Substitutions in an antibody Fv against a DUF4258 domain-containing protein

The target is a DUF4258 domain-containing protein from the Terrabacteria group.

Target sequence: MYYDRLVLSARFLRDIVSADFTPQDSRDILQALRVLDGQDDTPFVAVHRLEGDRTGAFAAEVSPTVRVTFEHLDGGQLQMLTCEKLA

Starting Fv, numbered sequentially along each chain: VH: EVQLLESGGDLIQPGGSLRLSCAASGVTDDDYSDSWVRQAPGKGLEWVSIITTKGKIYYADSVKGRFTISRDNSKNTLYLQMHSLRAEDTAVYYCARLDLFTTDAVWGKGTTVTVSS VL: DIVMTQSPSFLSASVGDRVTITCRASQGVNRNLAWYQQKPGKAPKLLIQAASALQSGVPSRFSGSGSGTEFTLTISSLQPEDFATYYCQQLYLIPSTFGQGTKVEIK

Predicted starting complex, target first:
Amino acid sequence: MYYDRLVLSARFLRDIVSADFTPQDSRDILQALRVLDGQDDTPFVAVHRLEGDRTGAFAAEVSPTVRVTFEHLDGGQLQMLTCEKLA
Amino acid sequence: EVQLLESGGDLIQPGGSLRLSCAASGVTDDDYSDSWVRQAPGKGLEWVSIITTKGKIYYADSVKGRFTISRDNSKNTLYLQMHSLRAEDTAVYYCARLDLFTTDAVWGKGTTVTVSS
Amino acid sequence: DIVMTQSPSFLSASVGDRVTITCRASQGVNRNLAWYQQKPGKAPKLLIQAASALQSGVPSRFSGSGSGTEFTLTISSLQPEDFATYYCQQLYLIPSTFGQGTKVEIK
Repeated sequence: MYYDRLVLSARFLRDIVSADFTPQDSRDILQALRVLDGQDDTPFVAVHRLEGDRTGAFAAEVSPTVRVTFEHLDGGQLQMLTCEKLA
Repeated sequence: EVQLLESGGDLIQPGGSLRLSCAASGVTDDDYSDSWVRQAPGKGLEWVSIITTKGKIYYADSVKGRFTISRDNSKNTLYLQMHSLRAEDTAVYYCARLDLFTTDAVWGKGTTVTVSS
Repeated sequence: DIVMTQSPSFLSASVGDRVTITCRASQGVNRNLAWYQQKPGKAPKLLIQAASALQSGVPSRFSGSGSGTEFTLTISSLQPEDFATYYCQQLYLIPSTFGQGTKVEIK
């Protein structure tokens, strides 16, 4: 699995193997990563800044129930921080 | 802070060609997408075209094959080359930029294209 | 194409009213939905992206909610400067379509 733009943190890697994710969640996460990396264009992934105690990080809305977070690195890379199941 | 200014709108006959420009000024990161959105008189907004952050280009079906979006990074300018213009292309044309780093979206003031015989 | 349908198309309200505008997508668009405000002769202004993320400088009386196919824009206490036309836009698939607009007028 090659990513040109994404850097996967240890926390992110632990998150994506959580038993809380269904097989469909995992497929949606992987597709969103391909889009964020620039390998695919669609479906587009909504990105926005996080606020509060997570200022400086961004969220990408993977599905109605799944969100990934990241921060920008120098040189245009994205460091993937967490993968979260929403209620 | 980024500012966008469109130009090149004009009155033209059906079948004619125009090139719209959108000059960007101010400081921005490299991570942005640029798009054209149009609004016919008294109508709603219609998406026309986009260049994504990775340089991929997409068009609305209504303009595919007639319009070409491009970007000249040395001039910080977005273009929309329009050919085979039709009366239904009459609209105010806006450019818009989404800055992926700040997540802000900026719109230009619009430039008016009128296609009439 | 994903059809975006706003409701109502026209809304007559007084200053101080709570206003709710809905936007329905013909298929799921996740949270990839933006809300815009447009005044006559002006460019649209982005209010909310990602269904609920308020843009910098937008008053907190504006809020958005929803995911999938149903979305709402709420103005908690309408102000004189809020009389405008509001649009939703899905940013999920190409073409990135807009709703038909909701004109909010003074009662």

All structures and effects on binding described here are predicted by a model, not measured in a laboratory.

Problem: The first step changes VH threonine 103 to glycine in CDR-H3. How does this compare with the starting design?

Solution: It ranks far higher and becomes the incumbent. The starting Fv has no reliable placement on the target, whereas this variant settles with Gly103 just grazing target Val47. Glycine contributes little contact, so it probably helps by making room or letting the loop bend differently.

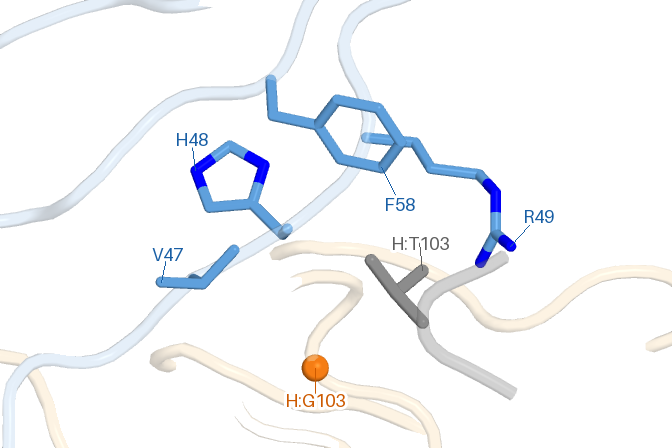
VH threonine 103 to glycine near target Val47, His48, Arg49 and Phe58, with the old side chain gray, the new residue orange and the target blue. In every panel, a dashed line is a polar contact in that particular model; the discussion ignores those that don't recur across predictions.

Problem: What follows from changing VL isoleucine 94 to leucine in CDR-L3?

Solution: The rank is essentially unchanged, and the incumbent stays. Isoleucine rests against target Thr42 and Phe44, while leucine keeps only Phe44. Either hydrophobic isomer seems adequate beside that aromatic ring.

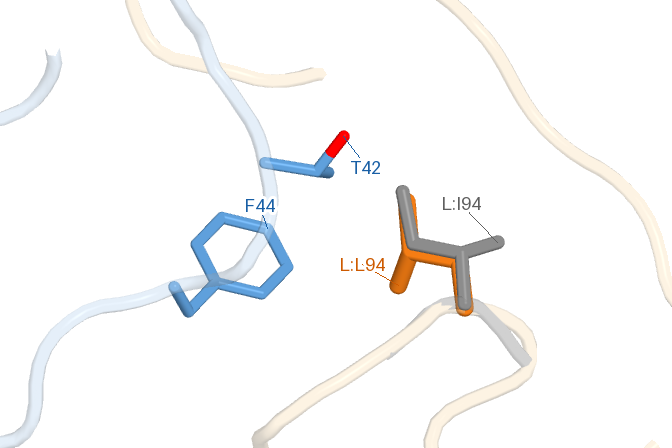
VL isoleucine 94 to leucine beside target Thr42 and Phe44.

Problem: How does the design respond to changing VH glycine 103 to leucine?

Solution: It ranks far lower, so glycine remains. Where glycine sits lightly against target Val47, leucine leaves the Fv without a dependable placement. Threonine does the same, suggesting that this position needs glycine's small size or backbone freedom.

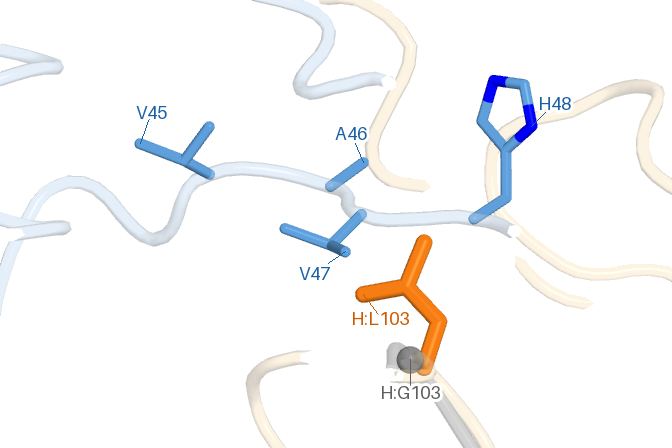
VH glycine 103 to leucine, overlaid on the earlier pose near target Val45, Ala46, Val47 and His48.

Problem: This step takes VL tyrosine 92 to glutamine in CDR-L3. What happens?

Solution: The modelled interface deteriorates, and tyrosine is retained. Tyrosine lies against target Pro43 and shares a backbone-to-backbone hydrogen bond with target Phe44; glutamine makes no lasting contact. VL Leu93 and Ile94 also lose packing, although VH Leu98 and VL Leu91 now reach Phe44. Since glutamine has the same backbone, the ring may help position the loop.

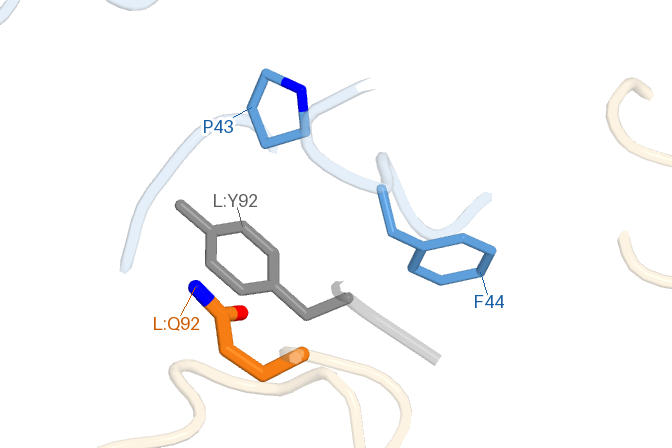
VL tyrosine 92 to glutamine with target Pro43 and Phe44.

Problem: Does changing VH lysine 56 to arginine in CDR-H2 move the ranking?

Solution: The variant ranks about level, leaving the incumbent in place. Lysine scarcely reaches target Asp41. Arginine packs against it, forms a salt bridge with it and hydrogen-bonds to the backbone of target Gly38 and Gln39, while VH Tyr58 gains a hydrogen bond to Asp41. These polar contacts may only repay the cost of displacing water and ordering a long side chain.

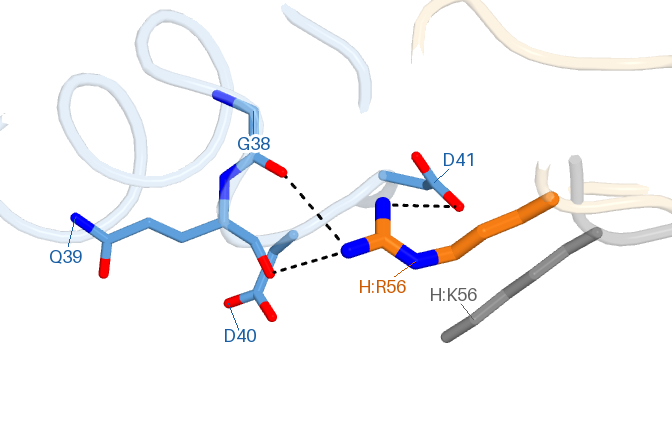
VH lysine 56 to arginine alongside target Gly38, Gln39, Asp40 and Asp41.

Problem: What is the effect of changing VL arginine 31 to lysine in CDR-L1?

Solution: The modelled interface improves, and lysine is carried forward. Both residues pack against target Glu61 and form a salt bridge with it, and both sit near the like charge of target Arg67. The contacts do not explain the gain.

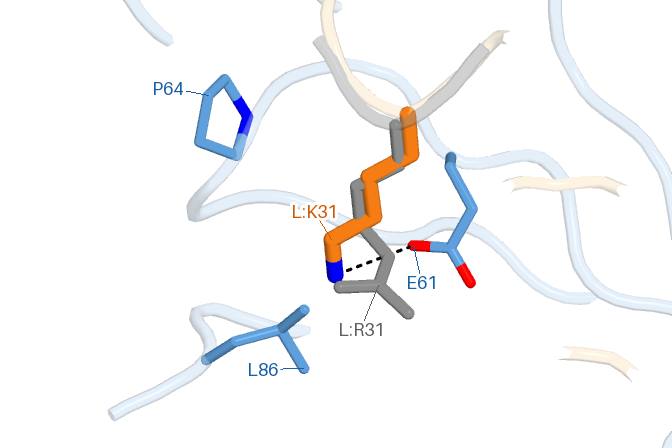
VL arginine 31 to lysine near target Glu61, Pro64 and Leu86.

Problem: In CDR-L2, a step changes VL alanine 50 to leucine. How does it fare?

Solution: It ranks far lower and is dropped. Alanine's methyl group fits against target His48, but with leucine the model cannot place the Fv with confidence. The space probably cannot hold a larger, branched side chain.

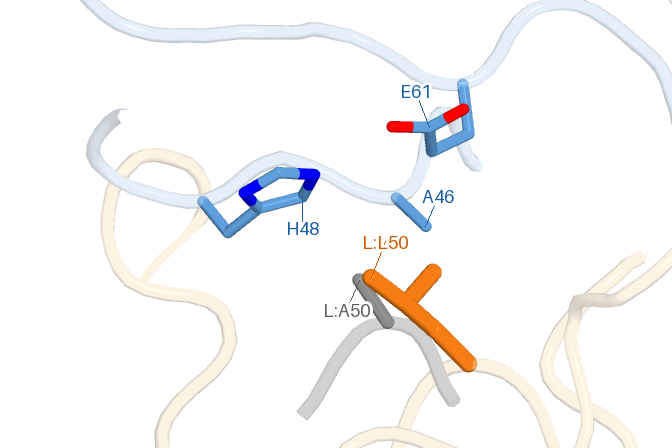
VL alanine 50 to leucine with target Ala46, His48 and Glu61.

Problem: Where does changing VL isoleucine 94 to proline leave the design?

Solution: It ranks higher and takes over as incumbent. Proline keeps isoleucine's contacts with target Thr42 and Phe44, while VH Lys54 loses a hydrogen bond to the target Gly38 backbone and its packing against target Asp41. No added contact accounts for the gain. Proline may stiffen CDR-L3 in a useful shape, as isoleucine and leucine would not.

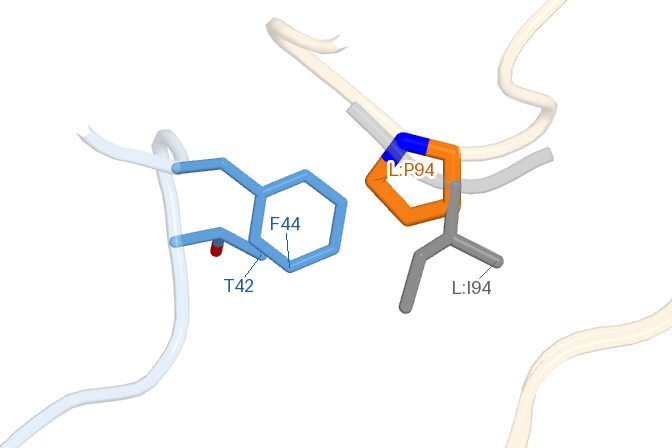
VL isoleucine 94 to proline beside target Thr42 and Phe44.

Problem: One step combines VH threonine 53 to arginine, VH isoleucine 57 to threonine, VH phenylalanine 101 to threonine and VL leucine 91 to asparagine. What results?

Solution: The modelled interface improves, and all four are kept. VH position 53, previously without a stable contact, now hydrogen-bonds to the target Val35 backbone, though its charge lies near target Arg5. VH position 57 stays out of contact.

VH Thr101 gives up phenylalanine's packing against target Arg5 and Leu36, but still meets target His72 and Leu78 and keeps the hydrogen bond from its own backbone to His72. VL Asn91 sits more fully against target Phe44 than leucine does, and VH Ile50 joins it there. Better enclosure of that ring may help, but no single substitution can be credited.

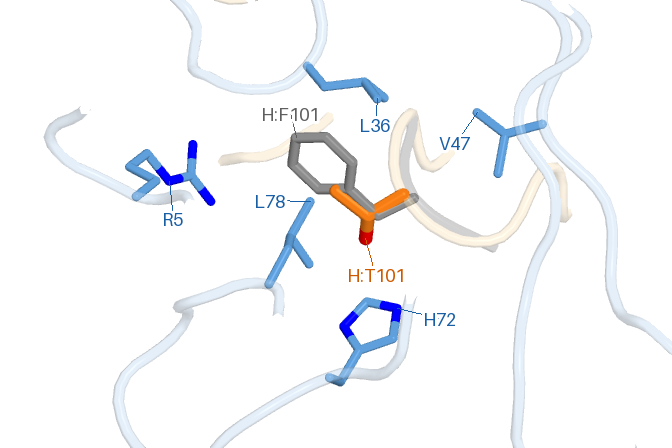
VH phenylalanine 101 to threonine among target Arg5, Leu36, Val47, His72 and Leu78.

Problem: What comes of changing VH aspartate 31 to glutamate, VL lysine 31 to asparagine, VL proline 94 to isoleucine and VL serine 96 to arginine together?

Solution: The modelled interface deteriorates sharply, and none is kept. VH Glu31 preserves the salt bridge to target Arg5, but neutral VL Asn31 loses the one to target Glu61. VL Ile94 lacks proline's contacts with target Thr42 and Phe44, and VL Arg96, like serine, only skims Phe44. VH Ile50 and Thr52 also leave that ring. These losses plausibly outweigh a new salt bridge from VH Arg53 to target Asp41.

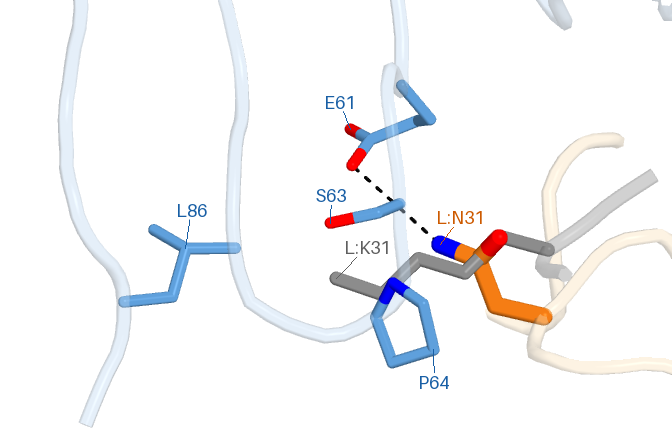
VL lysine 31 to asparagine near target Glu61, Ser63, Pro64 and Leu86.

Problem: Consider VH aspartate 31 to tryptophan with VL asparagine 30 to phenylalanine, VL lysine 31 to asparagine and VL alanine 53 to glutamine. How does the set rank?

Solution: It ranks lower, so the incumbent stands. VH Trp31 spreads over target Arg5, Leu36, Asp37 and Gly38. VL Phe30 trades a hydrogen bond to the target Val62 backbone for broader packing, and VL Gln53 adds a hydrogen bond to target His48. However, the salt bridges to target Arg5 and Glu61 both vanish. Extra surface contact seems a poor replacement for paired charges, though the individual effects cannot be separated.

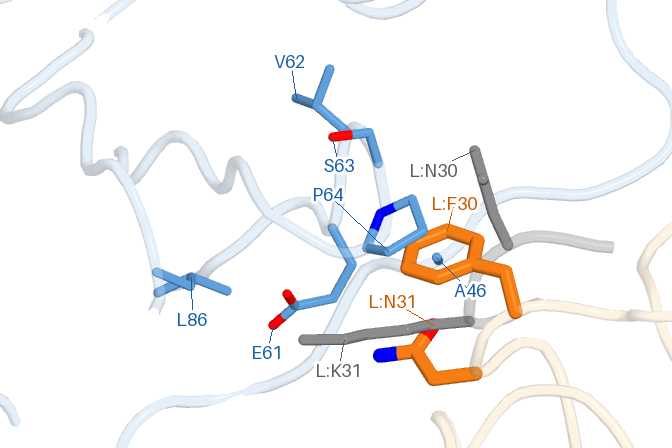
VL asparagine 30 to phenylalanine and lysine 31 to asparagine near target Ala46, Glu61, Val62, Ser63 and Pro64.

Problem: How do VH threonine 101 to serine, VL asparagine 32 to arginine and VL alanine 53 to glycine perform together?

Solution: The variant ranks far lower and is discarded. VH Ser101 keeps its backbone hydrogen bond to target His72 but, lacking threonine's methyl group, stops packing against His72 and target Leu78. VL Gly53 likewise loses most of its contact with target His48. VL Arg32 keeps asparagine's contacts and adds others, including a hydrogen bond to the target Glu61 backbone. The missing methyl groups, arginine's bulk or both could be responsible.

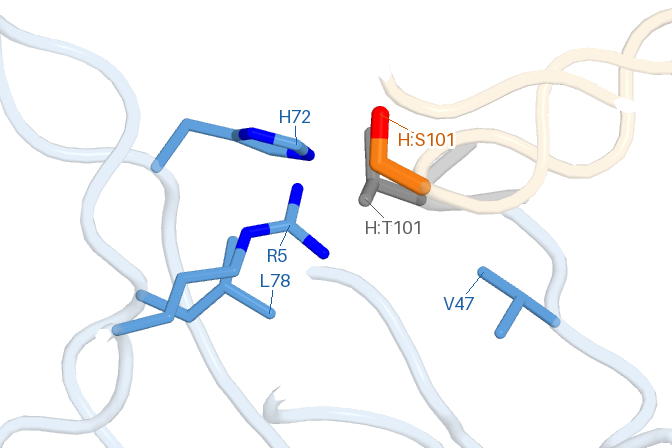
VH threonine 101 to serine among target Arg5, Val47, His72 and Leu78.

Problem: What happens on returning VL lysine 31 to arginine in the present incumbent?

Solution: The rank hardly moves, and lysine stays. Both residues lie against target Glu61 and Pro64 and form the Glu61 salt bridge. Lysine's earlier advantage therefore appears to depend on the surrounding sequence.

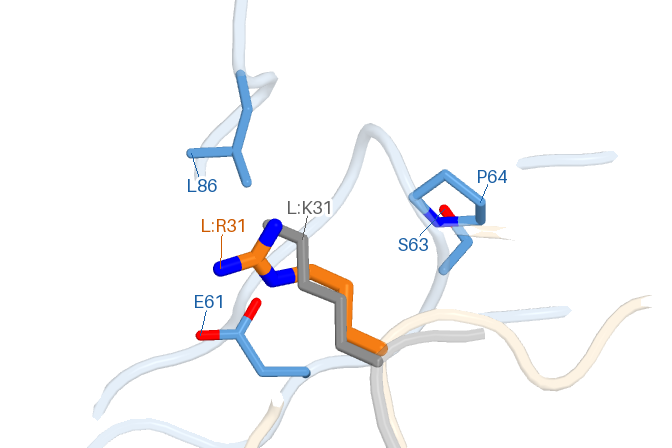
VL lysine 31 to arginine beside target Glu61, Ser63, Pro64 and Leu86.

Problem: A step within VH changes serine 33 to asparagine, aspartate 99 to asparagine and alanine 105 to valine. What is the outcome?

Solution: The design ranks higher, and all three enter the incumbent. Serine has no persistent contact, whereas the longer amide of Asn33 hydrogen-bonds to the backbone of target Thr42 and Pro43. VH Ile50, Thr52 and Tyr58 gather against Pro43, although some packing is lost, including that of VH Thr101 with target His72. VH positions 99 and 105 make no steady contact before or after. Asn33 offers the most visible explanation, but the other two could act through the shape of CDR-H3.

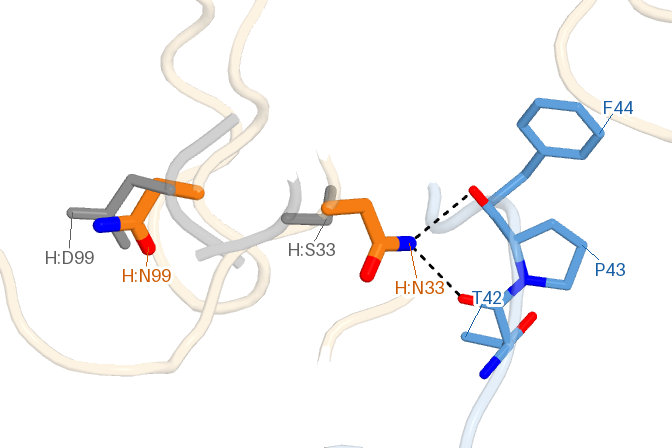
VH serine 33 to asparagine and aspartate 99 to asparagine with target Thr42, Pro43 and Phe44.

Problem: How does a variant with VH asparagine 33 to arginine, VL asparagine 91 to serine and VL leucine 93 to phenylalanine compare?

Solution: It ranks about the same and is not adopted. VH Arg33 exchanges the hydrogen bonds to the target backbone for packing against target Phe44, while the smaller VL Ser91 mostly withdraws from that ring. VL Phe93 meets target Thr42, where leucine only brushes Phe44. Gains and losses appear to cancel.

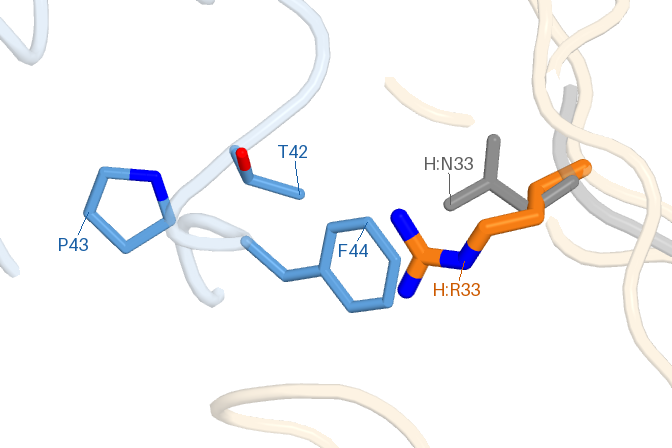
VH asparagine 33 to arginine near target Thr42, Pro43 and Phe44.

The best design overall is the incumbent from the fourteenth step, which ranks far higher than the start and has a confidently predicted interface. It acquires Asn33, Arg53, Thr57, Asn99, Thr101, Gly103 and Val105 in VH, and Lys31, Asn91 and Pro94 in VL.

Final Fv: VH: EVQLLESGGDLIQPGGSLRLSCAASGVTDDDYNDSWVRQAPGKGLEWVSIITRKGKTYYADSVKGRFTISRDNSKNTLYLQMHSLRAEDTAVYYCARLNLTTGDVVWGKGTTVTVSS VL: DIVMTQSPSFLSASVGDRVTITCRASQGVNKNLAWYQQKPGKAPKLLIQAASALQSGVPSRFSGSGSGTEFTLTISSLQPEDFATYYCQQNYLPPSTFGQGTKVEIK

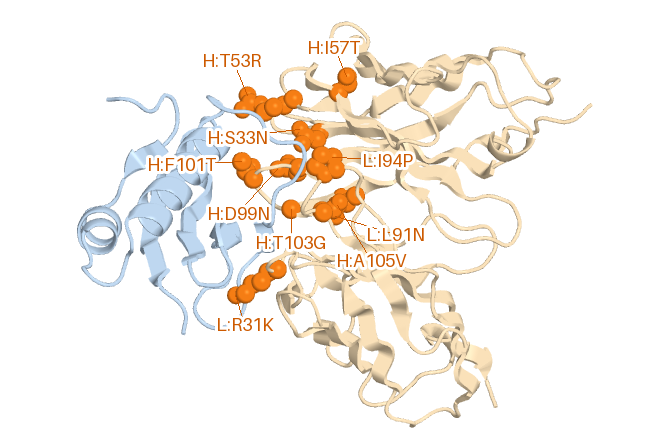
The whole final complex, with the target pale blue, the binder pale orange and side chains that differ from the start as orange spheres.

The predictions favor a binder that surrounds target Pro43 and Phe44, here with VH Ile50, Thr52 and Tyr58 and VL Asn91, Pro94 and Ser96. Proline is preferred at VL 94, and tyrosine over glutamine at VL 92. VH Asn33 and Lys54 supply hydrogen bonds to the nearby target backbone, though Asn33 appears replaceable.

The favored designs also pair charges: a positive residue at VL 31 with target Glu61, and aspartates at VH 31 and 104 with target Arg5 and Arg49, respectively. In CDR-H3, VH Leu100 and Thr102 pack against target Val45 and Phe58, and the VH Thr101 backbone hydrogen-bonds to target His72. Small residues complete the fit, with glycine at VH 103 and alanines at VL 50 and 53 against target His48.

The clearest thing to avoid is bulk at VH 103 or VL 50. With less certainty, because those substitutions come in groups, the predictions also disfavor giving up the salt bridges or trimming the methyl groups at VH 101 and VL 53.